The target was an EfeO-type cupredoxin-like domain-containing protein from Candidatus Paracaedibacteraceae, possibly a single domain of it. The starting site was an exposed β-strand edge and the sheet surface beside it.

Target sequence: MMKLKLHYLILGILISTNSVLASTIHVTNHNKKPINIKIVAKEDKNAVTKMEIPAQQESTFTVDSEHLNGKSIYSIKGDTNPFTMGGKCEDLNVEKNYNVTFKNDKVGTSCVAELIK

Starting binder, a 64-residue minibinder: MSEEEKREMLEQMKSAIRQILDNGASRVALKVKLETPPEIRATMRELFLIALREVLAERAAANQ

The predicted pose of the binder on its target:
């Protein structure tokens, strides 16, 4: 018979609840150029995660408080050129999931974030 | 996709995620070209999140 120790019970429950504490982000790059993404904690500018999404691709990944040095609120920035205006979506929460879209506009690229379940 | 195809993809994703994490990566991401049909992309995203969650659970259990 399997013994339900506090440690093992917590791991089982935390697997379910930990998925709630980490943002699942579906980021879509509708630009015809690769986009350089920065995920920055609101309260700690040094808590930055960087990645690149190729042109016309989507990426799915998670953001949790460990990636944010213990913070819960972050922004996602993206640009296709370091010398032009990029797009930014602010006030995203590690407890929520988002569809984030970067698309071309007249001055560069823009960001739209939508809450998903 | 058929249920058998989903099951096979899930196991392939889990295997790849294990290798990526065992090599010390701090993050795993799924990347899909937008020319892929939307229904297929949605299924791949769903399977990826399931695979990731299961691999993380395996690793947590191994650490006790």
């Amino acid at each position: 018979m399997m013994k339900l120790k506090l440690h093992y019970l917590i791991l089982g429950i935390l697997i379910s609840t930990n998925s709630v504490l980490a943002s699942t982000i579906h980021v879509t790059n509708h630009n015809k150029k690769p986009i350089n993404i920065k995920i920055v904690a609101k309260e700690d500018k040094n808590a930055v995660t960087k990645m690149e999404i190729p042109a016309q691709q989507e990426s799915t990944f998670t953001v949790d408080s460990e990636h944010l040095n213990g913070k819960s609120i972050y922004s996602i920035k993206g640009d296709t050129n370091p010398f032009t205006m990029g797009g930014k979506c602010e006030d995203l929460n590690v407890e929520k999931n988002y569809n984030v879209t970067f698309k071309n506009d007249k001055v560069g690229t823009s960001c739209v974030a939508e809450l998903i379940k | 996709m058929s249920e058998e195809e989903k099951r096979e993809m899930l196991e392939q994703m889990k295997s790849a995620i294990r290798q990526i994490l065992d090599n010390g990566a701090s993050r795993v991401a799924l990347k899909v070209k937008l020319e892929t049909p939307p229904e297929i992309r949605a299924t791949m995203r769903e399977l990826f999140l399931i695979a990731l969650r299961e691999v993380l659970a395996e690793r947590a259990a191994a650490n006790q």

The binder's strand paired with the target's, through backbone hydrogen bonds from binder Leu30, Val32 and Leu34 to target Thr60, Glu58 and Gln56, respectively. From the binder's second helix, Arg41 and Arg45 formed salt bridges with target Glu58, while Phe48 and Leu49 covered target Thr60. Nothing was measured: all structures and all effects on binding came from a model. Each round mutated the running best, initially this design, and was compared with it.

Round 1 tested Arg27His/Arg41Lys, and predicted binding was reduced. On the binder strand, Arg27 had hydrogen-bonded to target Thr49, Thr62 and His67, and Arg41 had paired with target Glu58. The variant had no reliable pose. Both replacements shortened the side chain's reach, but their effects could not be separated.

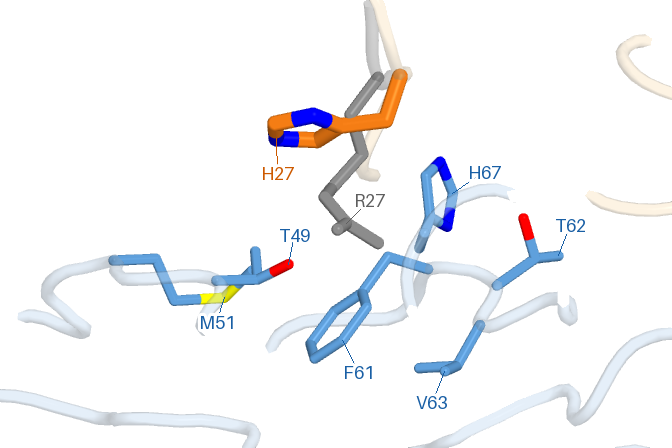
Arg27His on the earlier pose near target Thr49, Phe61, Thr62 and His67, with the old side chain gray, the new one orange and target residues blue. Throughout, dashed lines are the polar contacts of just the one model drawn; the text goes by what most predictions agree on, which may be fewer bonds.

In round 2, Ala29Leu/Leu52Thr left predicted binding essentially unchanged. Ala29 on the strand had only grazed target Ser59 to Phe61, and Leu52 in the second helix had grazed target Thr62. The binder adopted a different pose in which neither replacement made lasting contact, and the mutations were dropped.

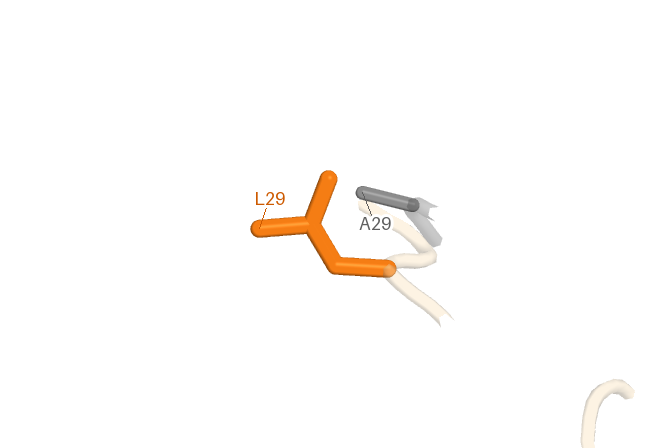
Ala29Leu with the old binder laid onto the new pose and no target residue close enough to draw.

With Val28Leu/Gln64Tyr in round 3, the modelled interaction became much weaker. Val28 on the strand had lain at the fringe of target Thr60 and Phe61, and the terminal Gln64 had no steady partner. These marginal contacts did not explain why the complex became uncertain.

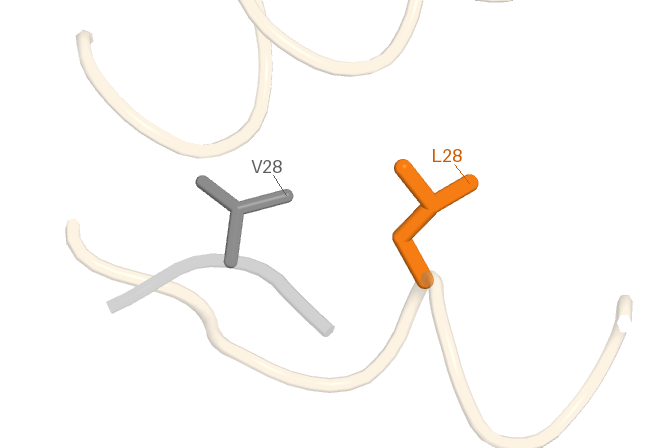
Val28Leu on the earlier pose, with no target residue within drawing range.

Round 4 introduced Leu30Phe/Arg53Asn/Ala57Arg, which was predicted to impair binding severely. Leu30 had made backbone hydrogen bonds to target Ser59 and Thr60, whereas the other two sat in the second helix without stable target contacts. No binding mode was clear. An aromatic ring may have crowded the paired strands, although it was not tested alone.

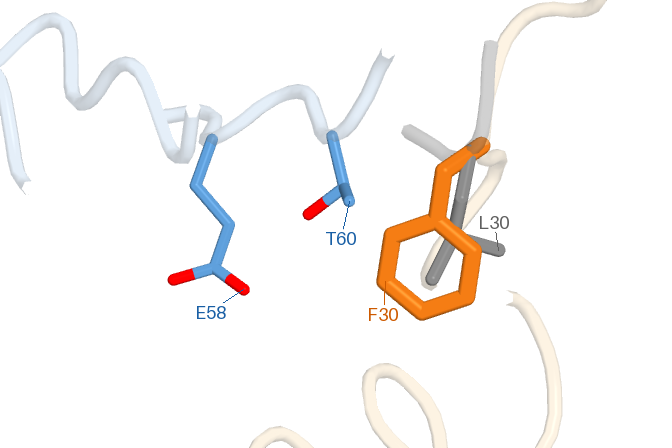
Leu30Phe on the earlier pose beside target Glu58 and Thr60.

Val28Gly/Lys31Pro, in round 5, gave far lower predicted affinity. Both positions were on the strand, where Lys31 had rested against target Ser59. Glycine adds flexibility and proline lacks a backbone NH, so either could have disturbed the middle of the strand, consistent with the loss of a defined pose.

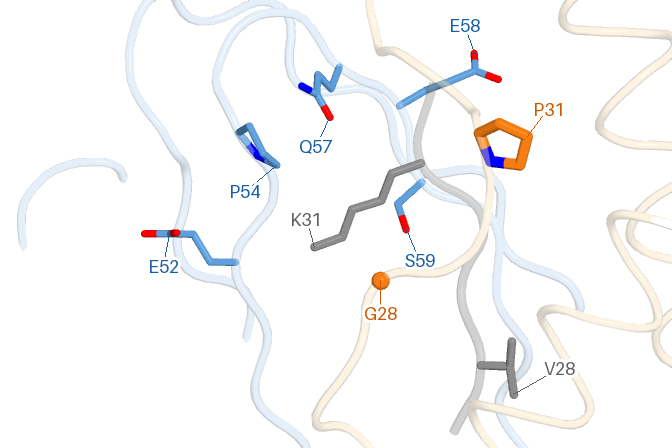
Val28Gly/Lys31Pro on the earlier pose, with target Glu52, Pro54 and Gln57 to Ser59.

The round 6 variant, Leu30Ser/Lys31Ile, was much less likely to bind, by the model. These neighbours had faced target Ser59 and Thr60, and the variant could not be placed with confidence. Serine could still supply the backbone bonds of Leu30, suggesting that side-chain bulk or shape mattered at one or both positions.

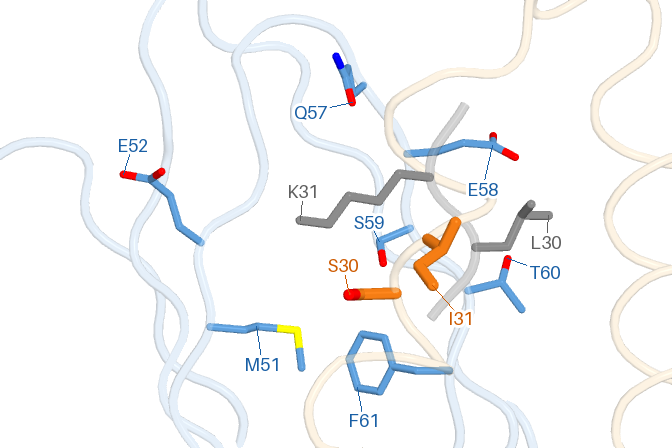
Leu30Ser/Lys31Ile on the earlier pose, alongside target Met51, Glu52 and Gln57 to Phe61.

Round 7 combined Val32Tyr/Leu34Tyr/Arg53Gln, and predicted binding was sharply reduced. Val32 had paired with target Glu58, and Leu34, in the loop after the strand, had nestled among target Thr28, His30 and Gln56 to Glu58. No convincing complex remained. The tyrosines may have been too large for this end of the site, though the helix mutation could also have contributed.

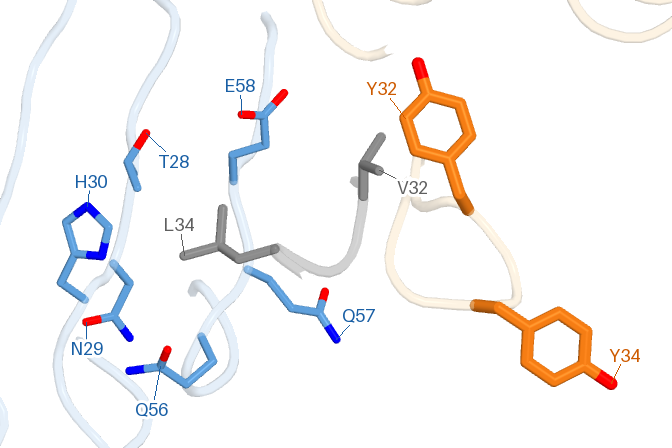
Val32Tyr/Leu34Tyr on the earlier pose near target Thr28 to His30 and Gln56 to Glu58.

In round 8, Leu34Val/Ala57Tyr greatly weakened the modelled interaction. The pose was again unresolved. Valine is shorter than leucine and branches next to the backbone, so it may have fitted poorly between target Thr28 and His30. Ala57 had not engaged the target, but an indirect effect of tyrosine there remained possible.

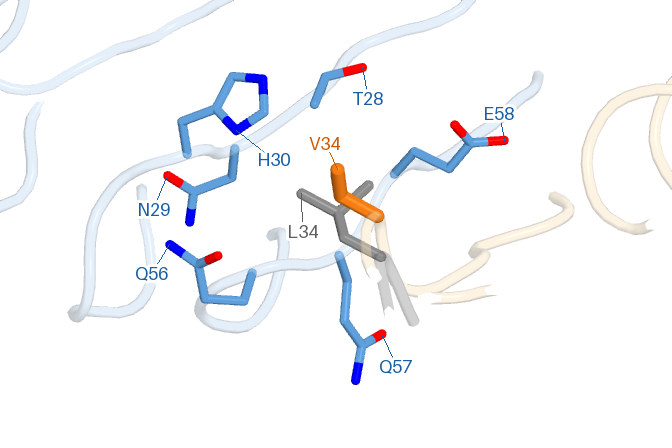
Leu34Val on the earlier pose among target Thr28, His30 and Gln56 to Glu58.

For Leu30Glu/Lys33Tyr in round 9, predicted affinity was much lower. Leu30 had paired with target Thr60 and Lys33 had leaned on target Gln57, but the variant had no dependable pose. Glutamate replaced a hydrophobic strand residue with a charge not far from target Glu58, a plausible penalty that could not be separated from the tyrosine's effect.

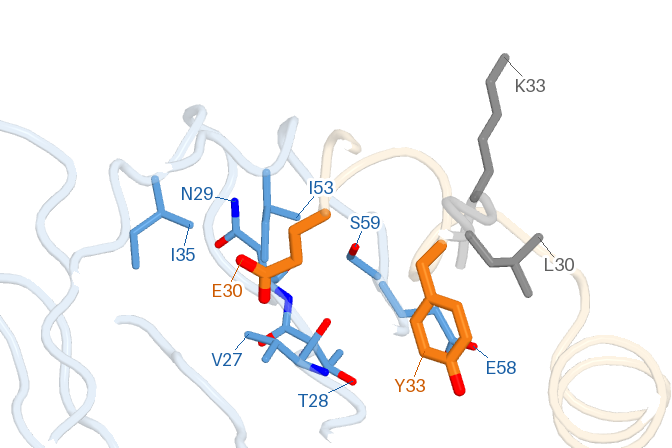
Leu30Glu/Lys33Tyr on the earlier pose, with target residues including Thr28, Ile53, Glu58 and Ser59.

Round 10 tested Arg27Gly alone, and predicted binding stayed about the same. The pose shifted, and the arginine's hydrogen bonds and packing against target Thr49, Phe61 and His67 disappeared without replacement at that position. Those contacts therefore appeared dispensable, which cast suspicion on Arg41Lys or on histidine itself in round 1. The starting design remained the running best.

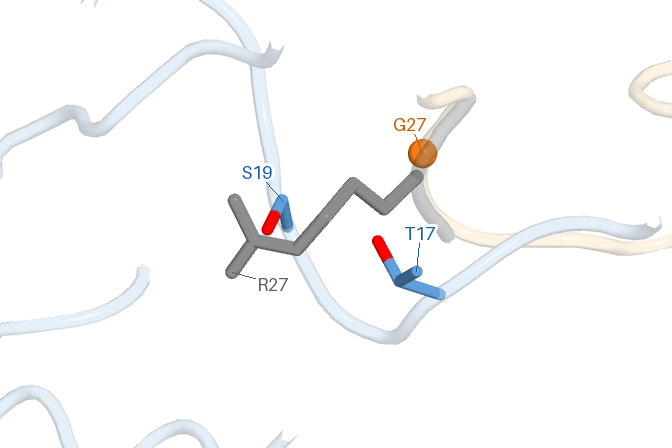
Arg27Gly with the old binder laid onto the new pose, near target Thr17 and Ser19.

Val32Ile/Leu49Phe/Leu52Ile followed in round 11 and was predicted to impair binding. Val32 had paired with target Glu58, Leu49 had covered target Thr24 and Thr60, and Leu52 had skimmed target Thr62. All three stayed hydrophobic, yet the placement became uncertain, pointing to a problem of shape somewhere among them.

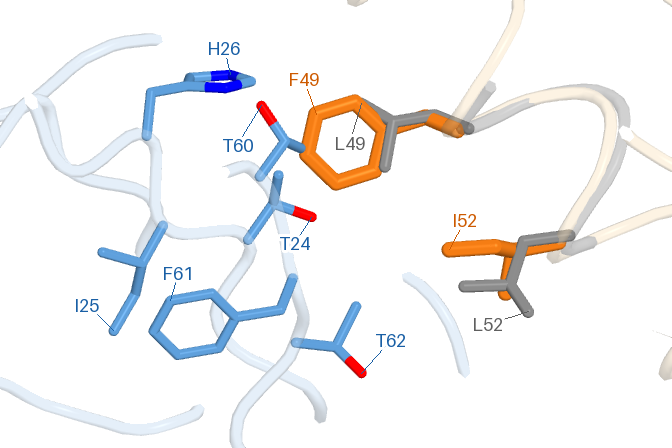
Leu49Phe/Leu52Ile on the earlier pose over target Thr24 to His26 and Thr60 to Thr62.

In round 12, Leu34Thr/Arg53Thr made the design far less likely to bind, by the model. No pose was trustworthy. Threonine is shorter and more polar than the leucine that had packed against target Thr28 and His30. Together with the tyrosine and valine variants, this suggested a preference for leucine's shape, although each had carried other mutations.

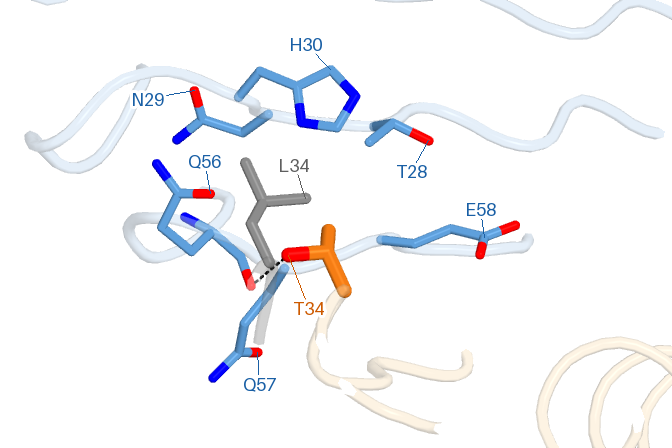
Leu34Thr beside target Thr28 to His30 and Gln56 to Glu58.

Round 13 applied Ala29Thr/Arg45Leu/Phe48Asn, and the modelled interaction weakened markedly. Besides altering a marginal strand contact, this removed the Arg45 charge that had paired with target Glu58 and the Phe48 ring that had covered target Thr60. Either loss from the second helix could have accounted for the lack of a settled pose.

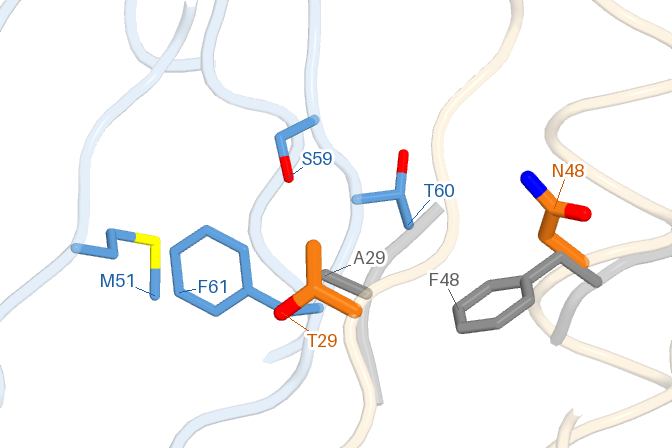
Ala29Thr/Phe48Asn on the earlier pose near target Met51 and Ser59 to Phe61.

With Val32Ile alone in round 14, predicted binding was improved. In a shifted pose, isoleucine kept the backbone pairing with target Glu58 and also packed against that residue. The extra carbon probably filled space while preserving the β-branching that suits a strand. This implicated the helix mutations in round 11, and Val32Ile entered the running best.

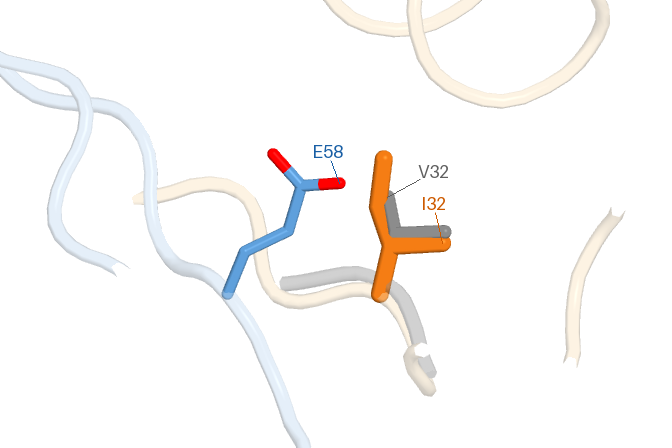
Val32Ile next to target Glu58.

Round 15 added Lys31Phe/Thr36Ile, and predicted affinity was higher. In the running best, Lys31 had touched target Ser59 and hydrogen-bonded to the backbone of target Glu52. As the pose shifted, phenylalanine gave up that bond and packed against target Met51, Ile53, Pro54 and Ser59. Loop position 36 made no steady contact before or after. A ring covering this largely hydrophobic patch was the likelier explanation, though it was not isolated. Both mutations were kept.

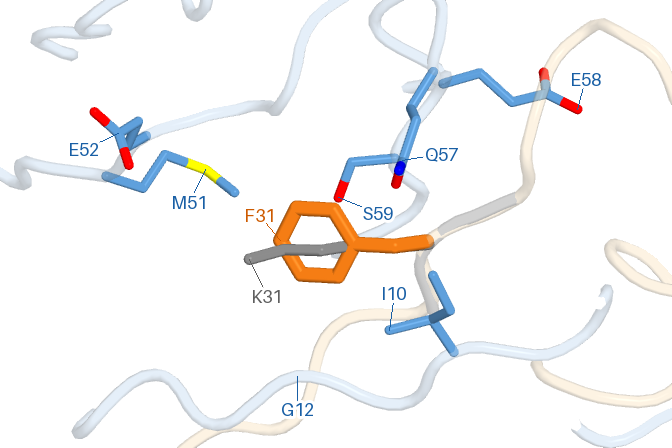
Lys31Phe with the old binder laid onto the new pose, near target Ile10, Gly12, Met51, Glu52 and Ser59.

In round 16, Ile20Asp/Arg45Tyr was predicted to impair binding substantially. Ile20 in the first helix had by then come to rest against target Ile13, while Arg45 had packed on target His26 and formed its salt bridge with Glu58. The variant lacked a credible pose. Placing a charge at a hydrophobic contact and removing a salt bridge were both plausible causes.

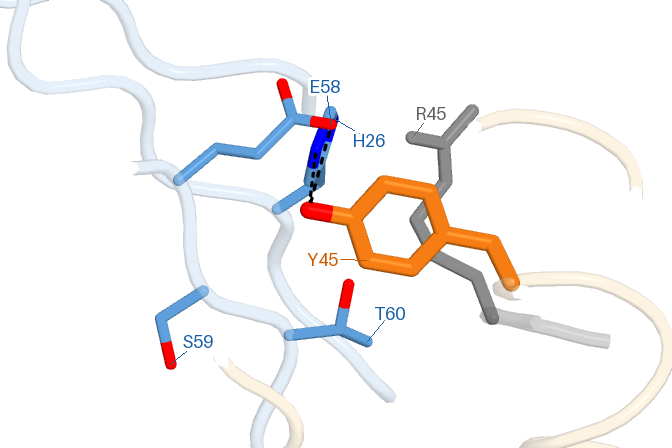
Arg45Tyr near target His26 and Glu58 to Thr60.

Round 17 brought Ala25Pro/Arg27Gly/Lys33Pro, and the modelled interaction became stronger. The pose shifted along the target's N-terminal segment. In the loop before the strand, Pro25 packed on target Gly12, where alanine had only brushed target Ile13. Arg27 had paired with the backbone of target Leu14 and reached Thr62 and His67, whereas Gly27 paired with target Ile13. Position 33 exchanged target Gln57 for His7, and binder Met9 and Met13 gained packing on target Tyr8, with Met13 also reaching Ile10. The altered backbone preferences may have helped this segment lie along the binder, but no single mutation could be credited. All three were carried forward.

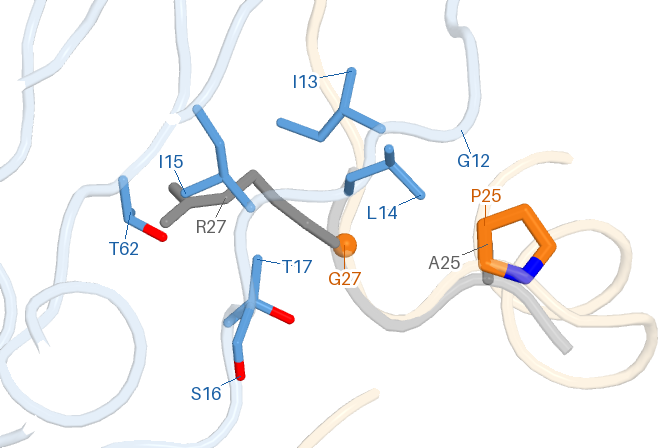
Ala25Pro/Arg27Gly alongside target Gly12 to Thr17 and Thr62.

Leu30Thr, in round 18, lowered predicted affinity steeply. Leu30 had packed on target Tyr8 in addition to its backbone bonds with Ser59 and Thr60, and the variant had no reliable pose. This isolated mutation showed that the side chain mattered in the model. With the earlier phenylalanine, serine and glutamate variants, it suggested a need for aliphatic bulk of leucine's size.

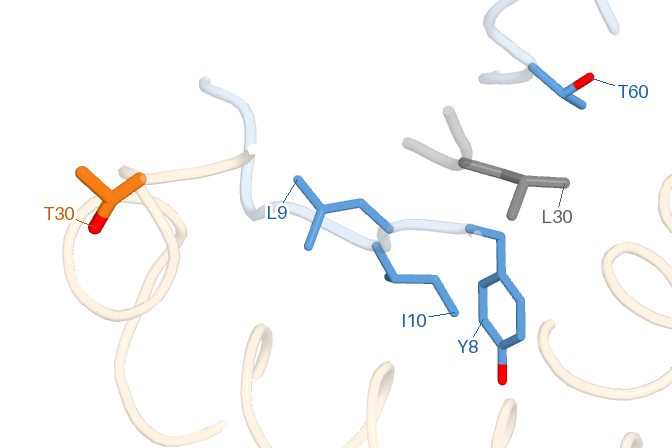
Leu30Thr on the earlier pose near target Tyr8 to Ile10 and Thr60.

The best design overall was the round 17 variant, carrying Ala25Pro/Arg27Gly/Lys31Phe/Val32Ile/Lys33Pro/Thr36Ile. Its predicted binding was greatly improved over the start, and its interface was modelled with confidence.

Final sequence: MSEEEKREMLEQMKSAIRQILDNGPSGVALFIPLEIPPEIRATMRELFLIALREVLAERAAANQ

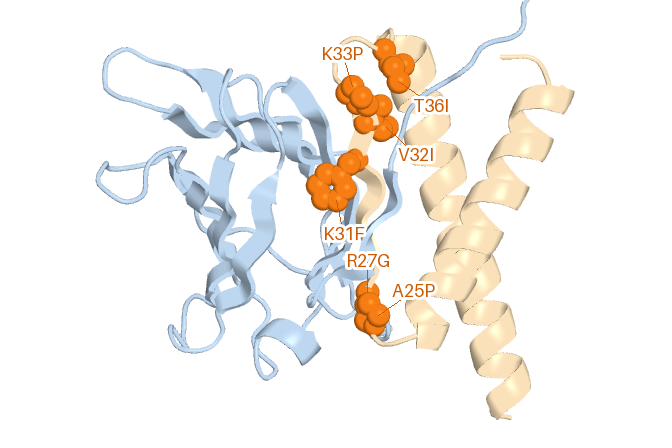
The final complex, with the target pale blue, the binder pale orange and side chains that differ from the start as orange spheres.

Overall, the predictions favored a binder strand paired on both edges: positions 30, 32 and 34 with target Thr60, Glu58 and Gln56, and positions 27, 29 and 31 with target Ile13, Leu11 and Leu9. The preferred side chains were leucine at 30, an aromatic ring at 31 against target Met51, Ile53 and Pro54, isoleucine at 32, and leucine at 34 beside target Thr28 and His30. Proline at 25 and 33 and glycine at 27 were favored as a set.

Around the strand, the predictions favored keeping Arg41 and Arg45 against target Glu58, Phe48 and Leu49 over target Thr60 and Thr24, and the hydrophobic Met9, Met13, Ile17 and Ile20 against target Tyr8, Ile10 and Leu11. They argued against polar residues at binder positions 20, 30 and 48, replacing either leucine at 30 or 34, losing the helix arginines, and putting proline mid-strand at 31. Apart from Leu30Thr, these warnings rested on combined mutations and were correspondingly less certain.